# Substitutions in an antibody Fv against a DUF971 protein

The target was a DUF971 domain-containing protein from Chloroflexota: MTTDQKQTPLDIAIDLKQSEVRIKWQDGHTSVYALDFLRKNCPCALCEEERKKAEATPMYVMSPDLANALGELDPSRPAEKVGQYALQFFWTDGHRSGIYTYAYLRQLG

Starting Fv (heavy chain H: and light chain L:, each numbered sequentially): VH: EVQLVQSGAEVKKPGSSVKVSCKASGYDITSYDMHWVRQAPGQSLEWIGYIDPLYGTTDYNQKFKNRATLTVDNPTNTAYMELSSLRSEDTAFYYCVNREGLLFYWGQGTLVTVSS VL: DIQLTQSPSTLSASVGDRVTITCRASESISGKKLSYLTWFQQKPGKAPKLLMYAASNLGSGVPSRFSGSGSGTEFTLTISSLQPDDFATYYCQQHYSLPWSFGQGTKVEVK

Computed backbone of the complex, before any changes:
């Protein structure tokens, strides 16, 4: 199984009732992501900087917006594909700037 | 401060078209979806559709799908709603609505009057 | 499509009164964590103004005499002590699904 097959989704399911995203990959692996986990791991620049501050400074307190972020997707428009390479999630807190590449999603689990 | 300033009132004849503008200030229009809603005089509100200004993605209330067109001009931070084949029943206040997650910011409204 | 029904359609009240408006949805508009029900206040000749979001959260600058409750299909807006500025029409709105739906409105007027 090539790296390309490990990062190629065959099926993507967004389960709002179970609060999770499931991806079946071409290599046979299945990833299951809690929505809270995906929100906390948003790859956008702002969220990445917040995580770096938390790692580098034990007493760092996350911004109130990020600390209070809900792991709930907009039920009227939960996600969309970006080209053939990523997903964009639309969070109920208005956050939508994260582009989750399939490589990144596979890295996460 | 988020502000949405809409174009002025219009009087139109049946069968014509109208294009209402909505200029955003205080934020980049590409950050959030722009919705359009109308309100006939003395009545409740009715959703027309939305546009995602970043990608140009649209969805329309089925009632308006073949008559409404939502567009954006990102350099001017302005959204547009065009309604064609106007009828007297289209007389209403037309509002742009910026939706930021759970929050809703309304333009001041544009009265469009359709009469012979 | 989801229908919203408000009651009452018109309410006569005096300054200082406790006012209660209800909104009923034809199907649930609640997710796991949130209810997708918004309340707007509208005065004649003005655009709607955000009053409550997610059923129970005050909009920015909204006085604490306003409160909201409910989940699923039943929602309530309460004004604990009506003030002169509160005579207006109130709408509930769902954004759980597209198309958005709005209640028919509740006009709160001077007794």
């Amino acid at each position: 199984m090539t790296t390309d097959q490990k990062q190629t989704p065959l099926d993507i399911a967004i389960d709002l009732k179970q609060s999770e995203v499931r991806i079946k990959w071409q290599d046979g692996h299945t990833s299951v992501y809690a929505l809270d986990f995906l929100r906390k791991n948003c790859p956008c620049a702002l969220c990445e900087e917040e995580r770096k501050k938390a790692e580098a400074t034990p007493m760092y307190v996350m911004s109130p917006d990020l600390a209070n972020a809900l792991g709930e997707l907009d039920p009227s428009r939960p996600a969309e594909k970006v080209g053939q390479y990523a997903l964009q999630f639309f969070w109920t807190d208005g956050h939508r700037s994260g582009i989750y590449t399939y490589a990144y999603l596979r890295q996460l689990g | 401060e988020v502000q949405l300033v809409q174009s002025g009132a219009e009087v139109k004849k049946p069968g014509s078209s109208v294009k209402v503008s909505c200029k955003a200030s205080g934020y980049d229009i590409t950050s959030y979806d722009m919705h359009w809603v109308r309100q006939a005089p003395g009545q409740s509100l009715e959703w027309i559709g939305y546009i995602d200004p970043l990608y140009g993605t649209t969805d329309y209330n089925q009632k308006f799908k073949n008559r409404a067109t939502l567009t954006v001009d990102n350099p001017t931070n302005t959204a547009y709603m065009e309604l064609s084949s106007l009828r007297s029943e289209d007389t209403a206040f037309y509002y742009c609505v910026n939706r930021e997650g759970l929050l809703f910011y309304w333009g001041q409204g544009t009265l469009v009057t359709v009469s012979s | 499509d989801i229908q919203l029904t408000q009651s009452p359609s018109t309410l006569s009240a005096s300054v200082g009164d406790r006012v209660t408006i209800t909104c009923r949805a034809s199907e649930s508009i609640s997710g796991k964590k949130l209810s997708y029900l918004t309340w707007f206040q509208q005065k004649p000749g003005k655009a709607p103004k955000l009053l409550m979001y997610a059923a129970s959260n005050l909009g920015s600058g909204v006085p604490s005499r306003f409160s909201g409750s409910g989940s699923g299909t039943e929602f309530t807006l309460t004004i604990s002590s009506l003030q002169p500025d509160d005579f207006a029409t109130y709408y509930c709105q769902q954004h759980y699904s597209l198309p958005w739906s709005f209640g028919q409105g509740t006009k709160v007027e001077v007794k």

All structures and binding changes described here were computational predictions, not measurements.

## Trial 1: L:Y36G

The computed result for L:Y36G was far weaker binding than for the starting design, which remained the baseline. This CDR-L1 tyrosine had hydrogen-bonded to target E72 and rested against E72, P75 and T92. The variant could not be placed reliably, probably because glycine supplied neither the ring nor the hydroxyl.

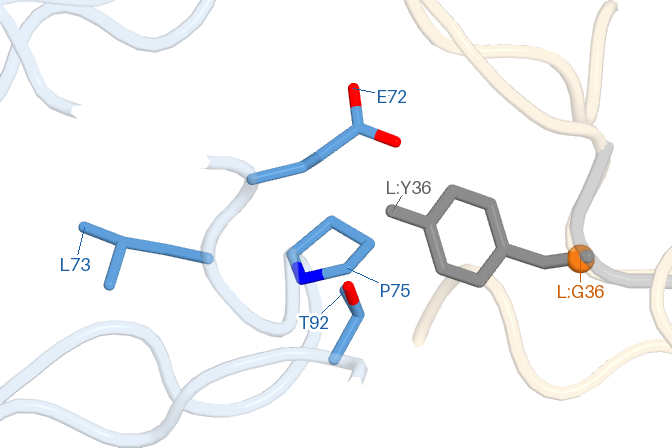
L:Y36G overlaid on the baseline pose near target E72, P75 and T92, with the old side chain gray, the new orange and target residues blue. Throughout, dashed lines are the polar contacts of just the one model drawn; the discussion ignores those that don't recur across predictions.

## Trial 2: H:R99Y/H:G101L/L:K33R/L:Y96Q

Predicted binding strength for H:R99Y/H:G101L/L:K33R/L:Y96Q was far below the baseline, and the set was dropped. Previously, H:R99 had formed a salt bridge with target D74, L:K33 had paired with target D36, and L:Y96 had lain against target P75. H:G101 had only grazed the target. No dependable complex emerged, and no single substitution could be blamed.

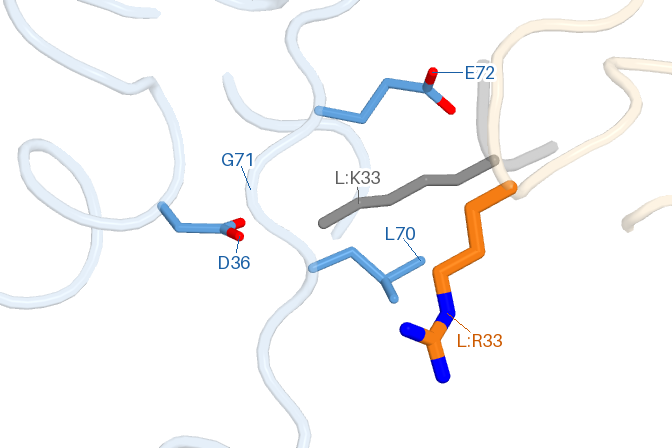
L:K33R overlaid on the baseline pose near target D36, L70 and E72.

## Trial 3: H:S31I/H:D52S/H:R99K/H:G101V

With H:S31I/H:D52S/H:R99K/H:G101V, modeled binding deteriorated, so the baseline stood. In CDR-H2, H:S52 offered target R77 only a hydrogen bond, giving up the aspartate's salt bridges to R77 and R96. H:K99 still paired with target D74, H:I31 stayed peripheral, and H:V101 settled against target T92 and G94 while H:Y32 lost G94. The missing negative charge was a plausible cause, though not isolated.

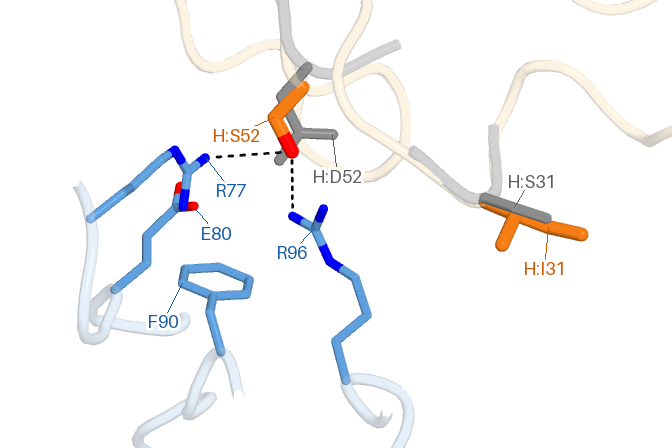
H:D52S and H:S31I with target R77, E80, F90 and R96.

## Trial 4: H:R99N

Putting H:R99N into the binder lowered its predicted affinity, and arginine was retained. This CDR-H3 residue had formed a salt bridge with target D74, whereas the shorter, neutral asparagine found no lasting partner. The position appeared to need a positive charge with enough reach to meet the carboxylate.

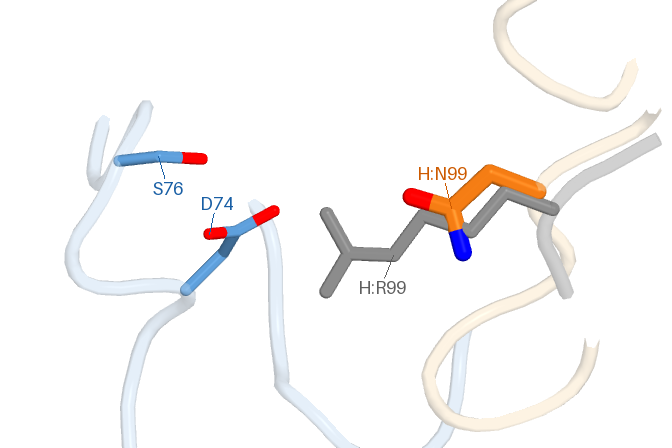
H:R99N with target D74 and S76.

## Trial 5: H:Y55K

Against the baseline, H:Y55K was predicted to bind more strongly, and it was carried forward. The CDR-H2 tyrosine had merely brushed target Q88 and I99. Lysine formed a salt bridge with target E80 and a hydrogen bond to Q88, which apparently outweighed its closeness to the positive target R77.

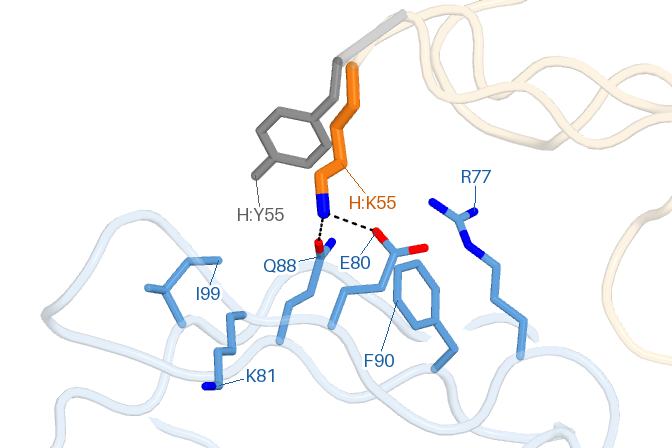
H:Y55K with target R77, E80, Q88 and I99.

## Trial 6: L:Y96M

When L:Y96M was modeled, the complex was about as stable as before, and tyrosine stayed. Methionine preserved the CDR-L3 packing against target P75, though not the backbone hydrogen bond with S76. Elsewhere, L:K33 gained packing against target E72 while L:L34 lost its backbone bond there. A flexible hydrophobic chain seemed an adequate replacement for the ring in this background.

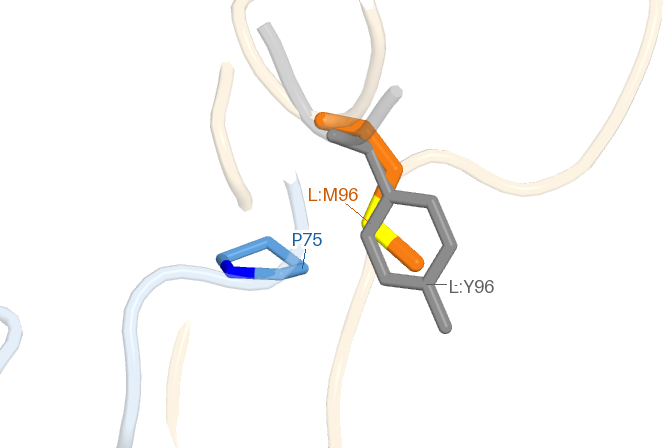
L:Y96M with target P75.

## Trial 7: H:K55R

Computed binding for H:K55R was essentially unaltered, so the baseline kept lysine. Arginine held the salt bridge to target E80 and the hydrogen bond to Q88, adding packing against E80 and a bond to the K81 backbone. These extras brought no clear benefit, suggesting that the shared positive charge mattered most.

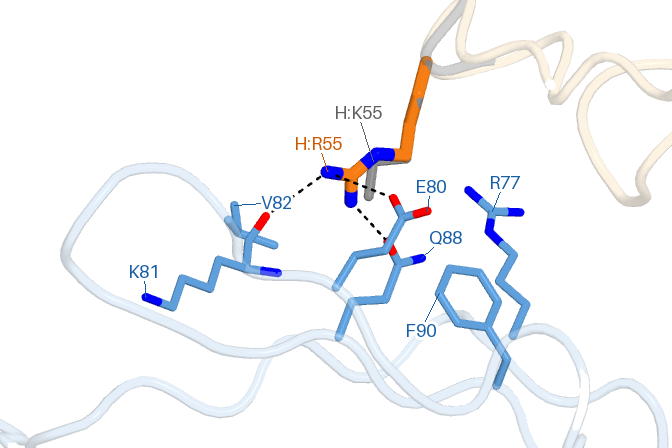
H:K55R with target R77, E80, K81 and Q88.

## Trial 8: L:Y36W

The L:Y36W variant's predicted binding strength was lower than the baseline's, and it was discarded. Tryptophan still covered target P75 and T92 but lacked tyrosine's hydrogen bond to E72. The backbone bonds from L:K32, L:K33 and L:L34 to target E72 also disappeared, so the larger ring may have displaced CDR-L1.

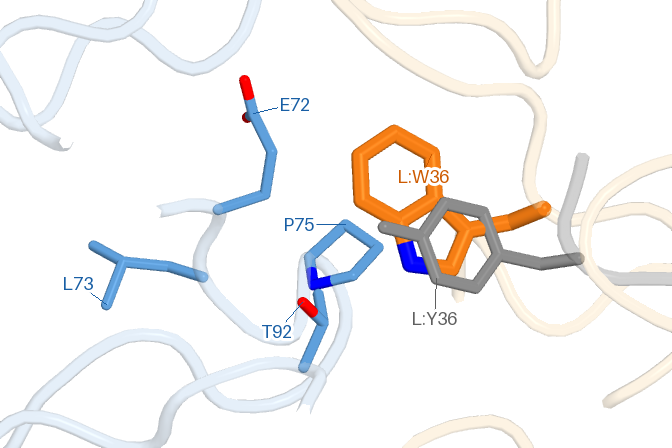
L:Y36W with target E72, P75 and T92.

## Trial 9: H:Y50W

With H:Y50W, modeled binding held roughly steady, leaving the baseline unchanged. Tyrosine and tryptophan both lay against target R77 from this CDR-H2 position. Aromatic faces suit arginine's flat charged group, but enlarging the ring seemed to add nothing.

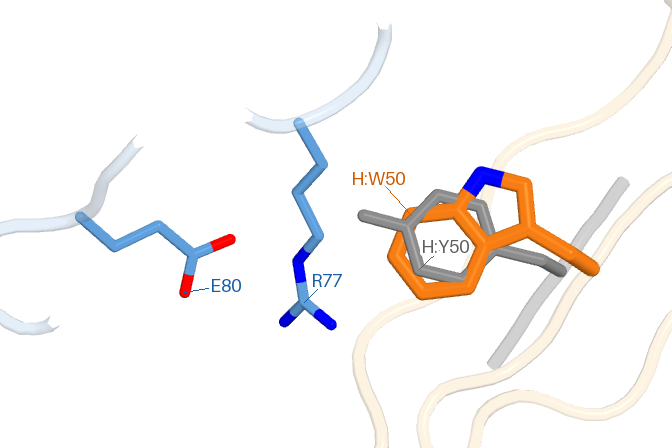
H:Y50W with target R77 and E80.

## Trial 10: H:Y50F/H:D52E/H:L102Y/L:G31A

Introducing H:Y50F/H:D52E/H:L102Y/L:G31A sharply reduced predicted affinity, and none was kept. H:F50 still touched target R77, H:Y102 gained packing against target T92 and D93, and L:A31 met target E72. However, H:E52 lost the salt bridge to target R77 and sat near the negative E80. Glutamate's extra length may have misplaced the charge, although the other substitutions could have contributed.

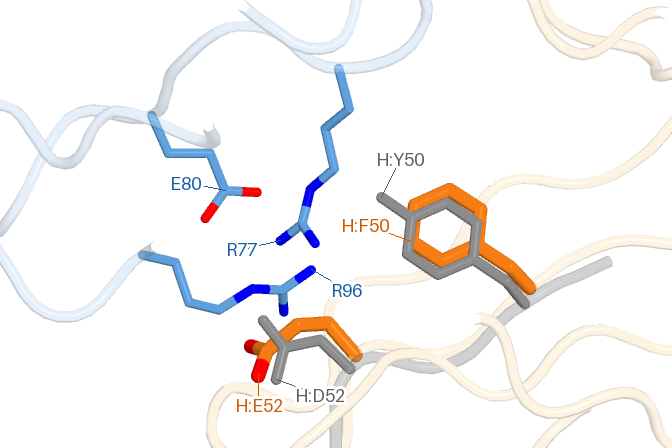
H:D52E and H:Y50F with target R77, E80 and R96.

## Trial 11: H:L102V

H:L102V and the baseline were about equivalent in predicted binding, and leucine remained. Both side chains only skimmed target T92, so shortening this CDR-H3 residue probably removed little that mattered.

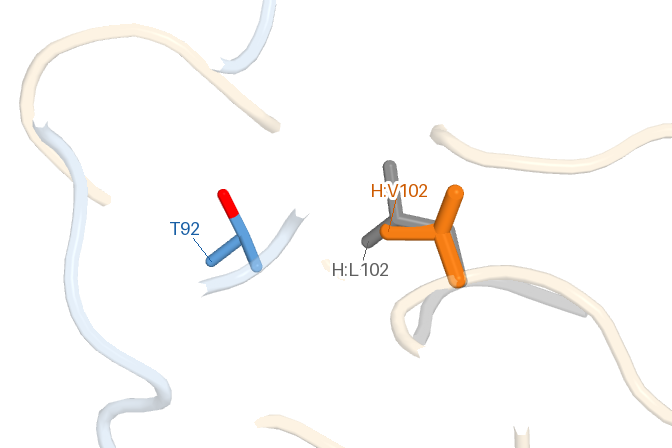
H:L102V with target T92.

## Trial 12: H:Y50R/H:R99K/L:K33Y/L:L34H

When H:Y50R/H:R99K/L:K33Y/L:L34H was modeled, the complex was stabilized, and this variant became the baseline. L:Y33 replaced lysine's salt bridge to target D36 with a hydrogen bond and spread across D36, L70, G71 and E72. Neighboring L:K32 took over the salt bridge. L:H34 stayed against target E72 and T92 but lacked leucine's contact with L70.

H:K99 maintained the pairing with target D74, and H:R50 lay against target R77 despite their like charges. Broader CDR-L1 packing with the charge pair preserved could explain the gain, but no substitution was tested alone.

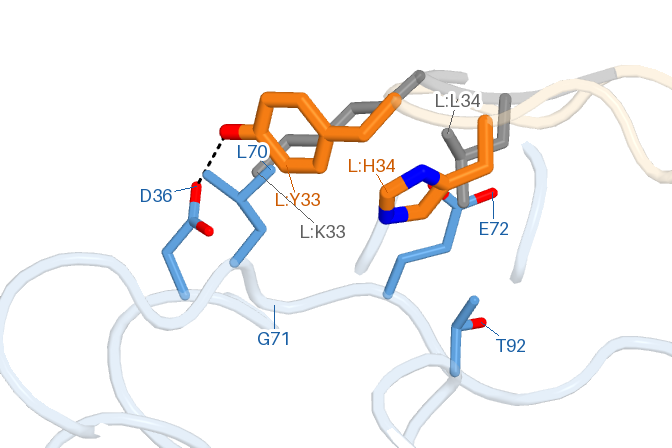
L:K33Y and L:L34H with target D36, L70, G71, E72 and T92.

## Trial 13: H:K55S/H:L102V/L:G31K/L:Y33R

The computed outcome for H:K55S/H:L102V/L:G31K/L:Y33R was much weaker binding, and the baseline stood. The set removed the lysine that paired with target E80 and the ring that covered target D36 and L70 through E72. It also shortened a side chain touching target T92 and added positive charge to CDR-L1. The variant's placement was too uncertain to show which change mattered.

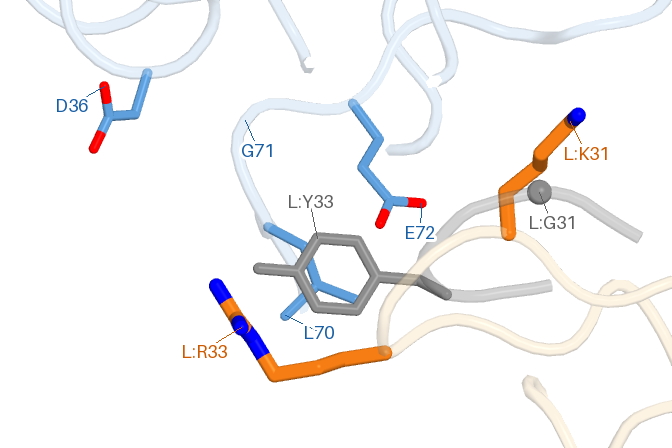
L:Y33R and L:G31K overlaid on the baseline pose near target D36, L70 and E72.

## Trial 14: H:D33G

With H:D33G in the binder, predicted affinity fell steeply, so aspartate was retained. From CDR-H1, its carboxylate had bridged target R77 and R96. The glycine variant had no trustworthy bound arrangement, consistent with those salt bridges anchoring the heavy chain.

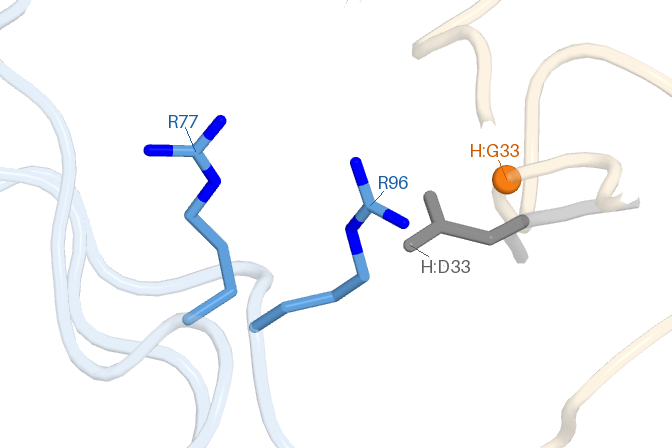
H:D33G with target R77 and R96.

## Trial 15: H:Y32F/H:L102F/L:Y36H/L:Y96F

Compared with the baseline, H:Y32F/H:L102F/L:Y36H/L:Y96F was a weaker predicted binder and was not adopted. L:H36 kept a hydrogen bond to target E72 but lost tyrosine's packing there and its bond to T92. H:F32 loosened against target G94, while H:F102 and L:F96 preserved their predecessors' contacts. Either the altered CDR-L1 fit or the looser CDR-H1 contact might have been responsible.

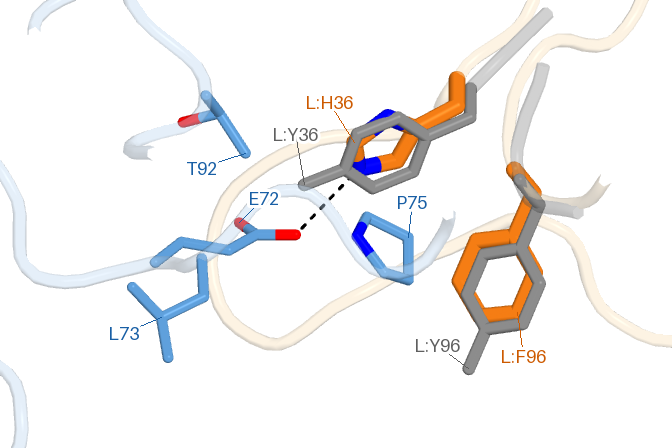
L:Y36H and L:Y96F with target E72, P75 and T92.

## Trial 16: H:D52Q

Modeling H:D52Q strongly destabilized the complex, and aspartate stayed. Glutamine still lay against target R77 and replaced an unfavorable approach to E80 with a hydrogen bond, but it could not form the R77 salt bridge. H:K55 also lost its bond to target Q88. Together with the serine and glutamate variants, this suggested a need for a short, negatively charged side chain.

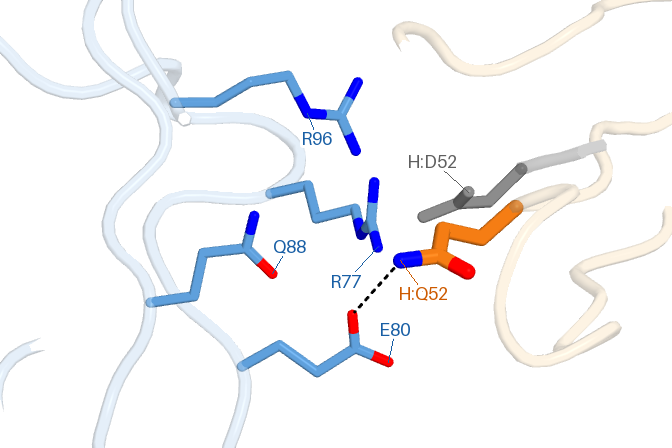
H:D52Q with target R77, E80, Q88 and R96.

## Trial 17: L:Y96L

Predicted binding strength for L:Y96L was far lower than for the baseline, which kept tyrosine. Leucine retained both the packing against target P75 and the backbone hydrogen bond with S76. The contacts therefore did not explain the loss, particularly since methionine had been tolerated in an earlier background.

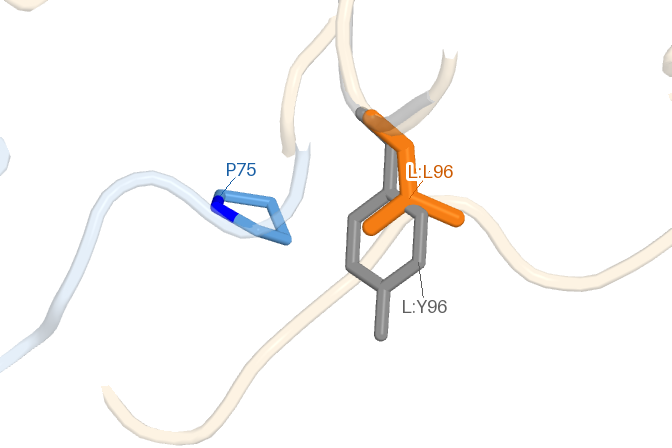
L:Y96L with target P75.

## Trial 18: L:G31L

With L:G31L, modeled binding improved over the baseline, and the substitution was kept. This CDR-L1 glycine had scarcely reached target E72. Leucine nestled against target L16, E72 and P75, and L:H34 gained a further hydrogen bond to E72. Burying additional nonpolar surface was a likely source of the gain.

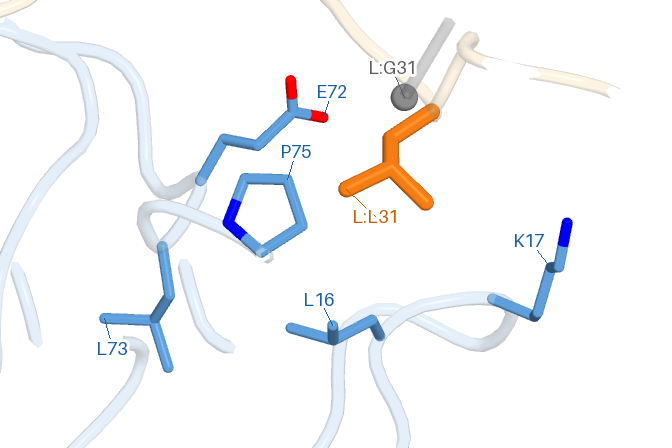
L:G31L with target L16, E72 and P75.

## Final design: H:Y50R/H:Y55K/H:R99K/L:G31L/L:K33Y/L:L34H

The best design combined the substitutions from trials 5, 12 and 18. Its interface was modeled with confidence, and its predicted binding was far stronger than that of the starting Fv.

Final sequence: VH: EVQLVQSGAEVKKPGSSVKVSCKASGYDITSYDMHWVRQAPGQSLEWIGRIDPLKGTTDYNQKFKNRATLTVDNPTNTAYMELSSLRSEDTAFYYCVNKEGLLFYWGQGTLVTVSS VL: DIQLTQSPSTLSASVGDRVTITCRASESISLKYHSYLTWFQQKPGKAPKLLMYAASNLGSGVPSRFSGSGSGTEFTLTISSLQPDDFATYYCQQHYSLPWSFGQGTKVEVK

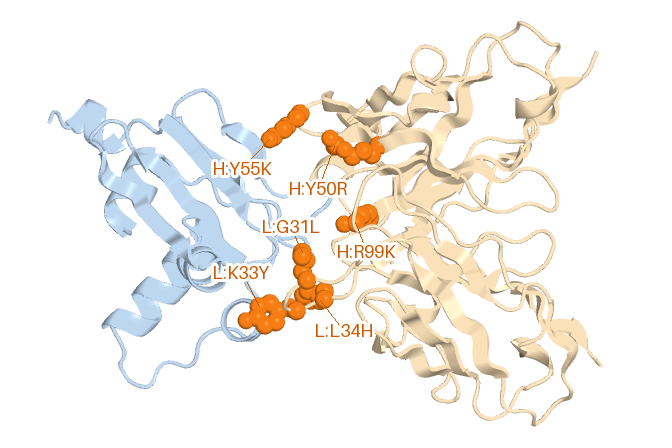
The final complex, with the target pale blue, the binder pale orange and side chains that differ from the start as orange spheres.

## What the predictions favored

On the heavy chain, the predictions favored well-placed charges: aspartates at H:33 and H:52 for target R77 and R96, and lysine or arginine at H:55 and H:99 for target E80 and D74, respectively.

On the light chain, they favored close packing around target E72 and P75, with CDR-L1's backbone hydrogen bonds to E72 intact. That meant tyrosine at L:36, leucine at L:31, and tyrosine as the safest choice at L:96. Tyrosine at L:33, with L:K32 pairing with target D36, was supported only as part of a combination.

The changes to avoid were removing the charge at H:33, H:52 or H:99, replacing L:Y36 with glycine or tryptophan, placing leucine at L:96, and possibly lengthening H:D52. Extra bulk alone, as with tryptophan at H:50 or arginine at H:55, brought no predicted gain.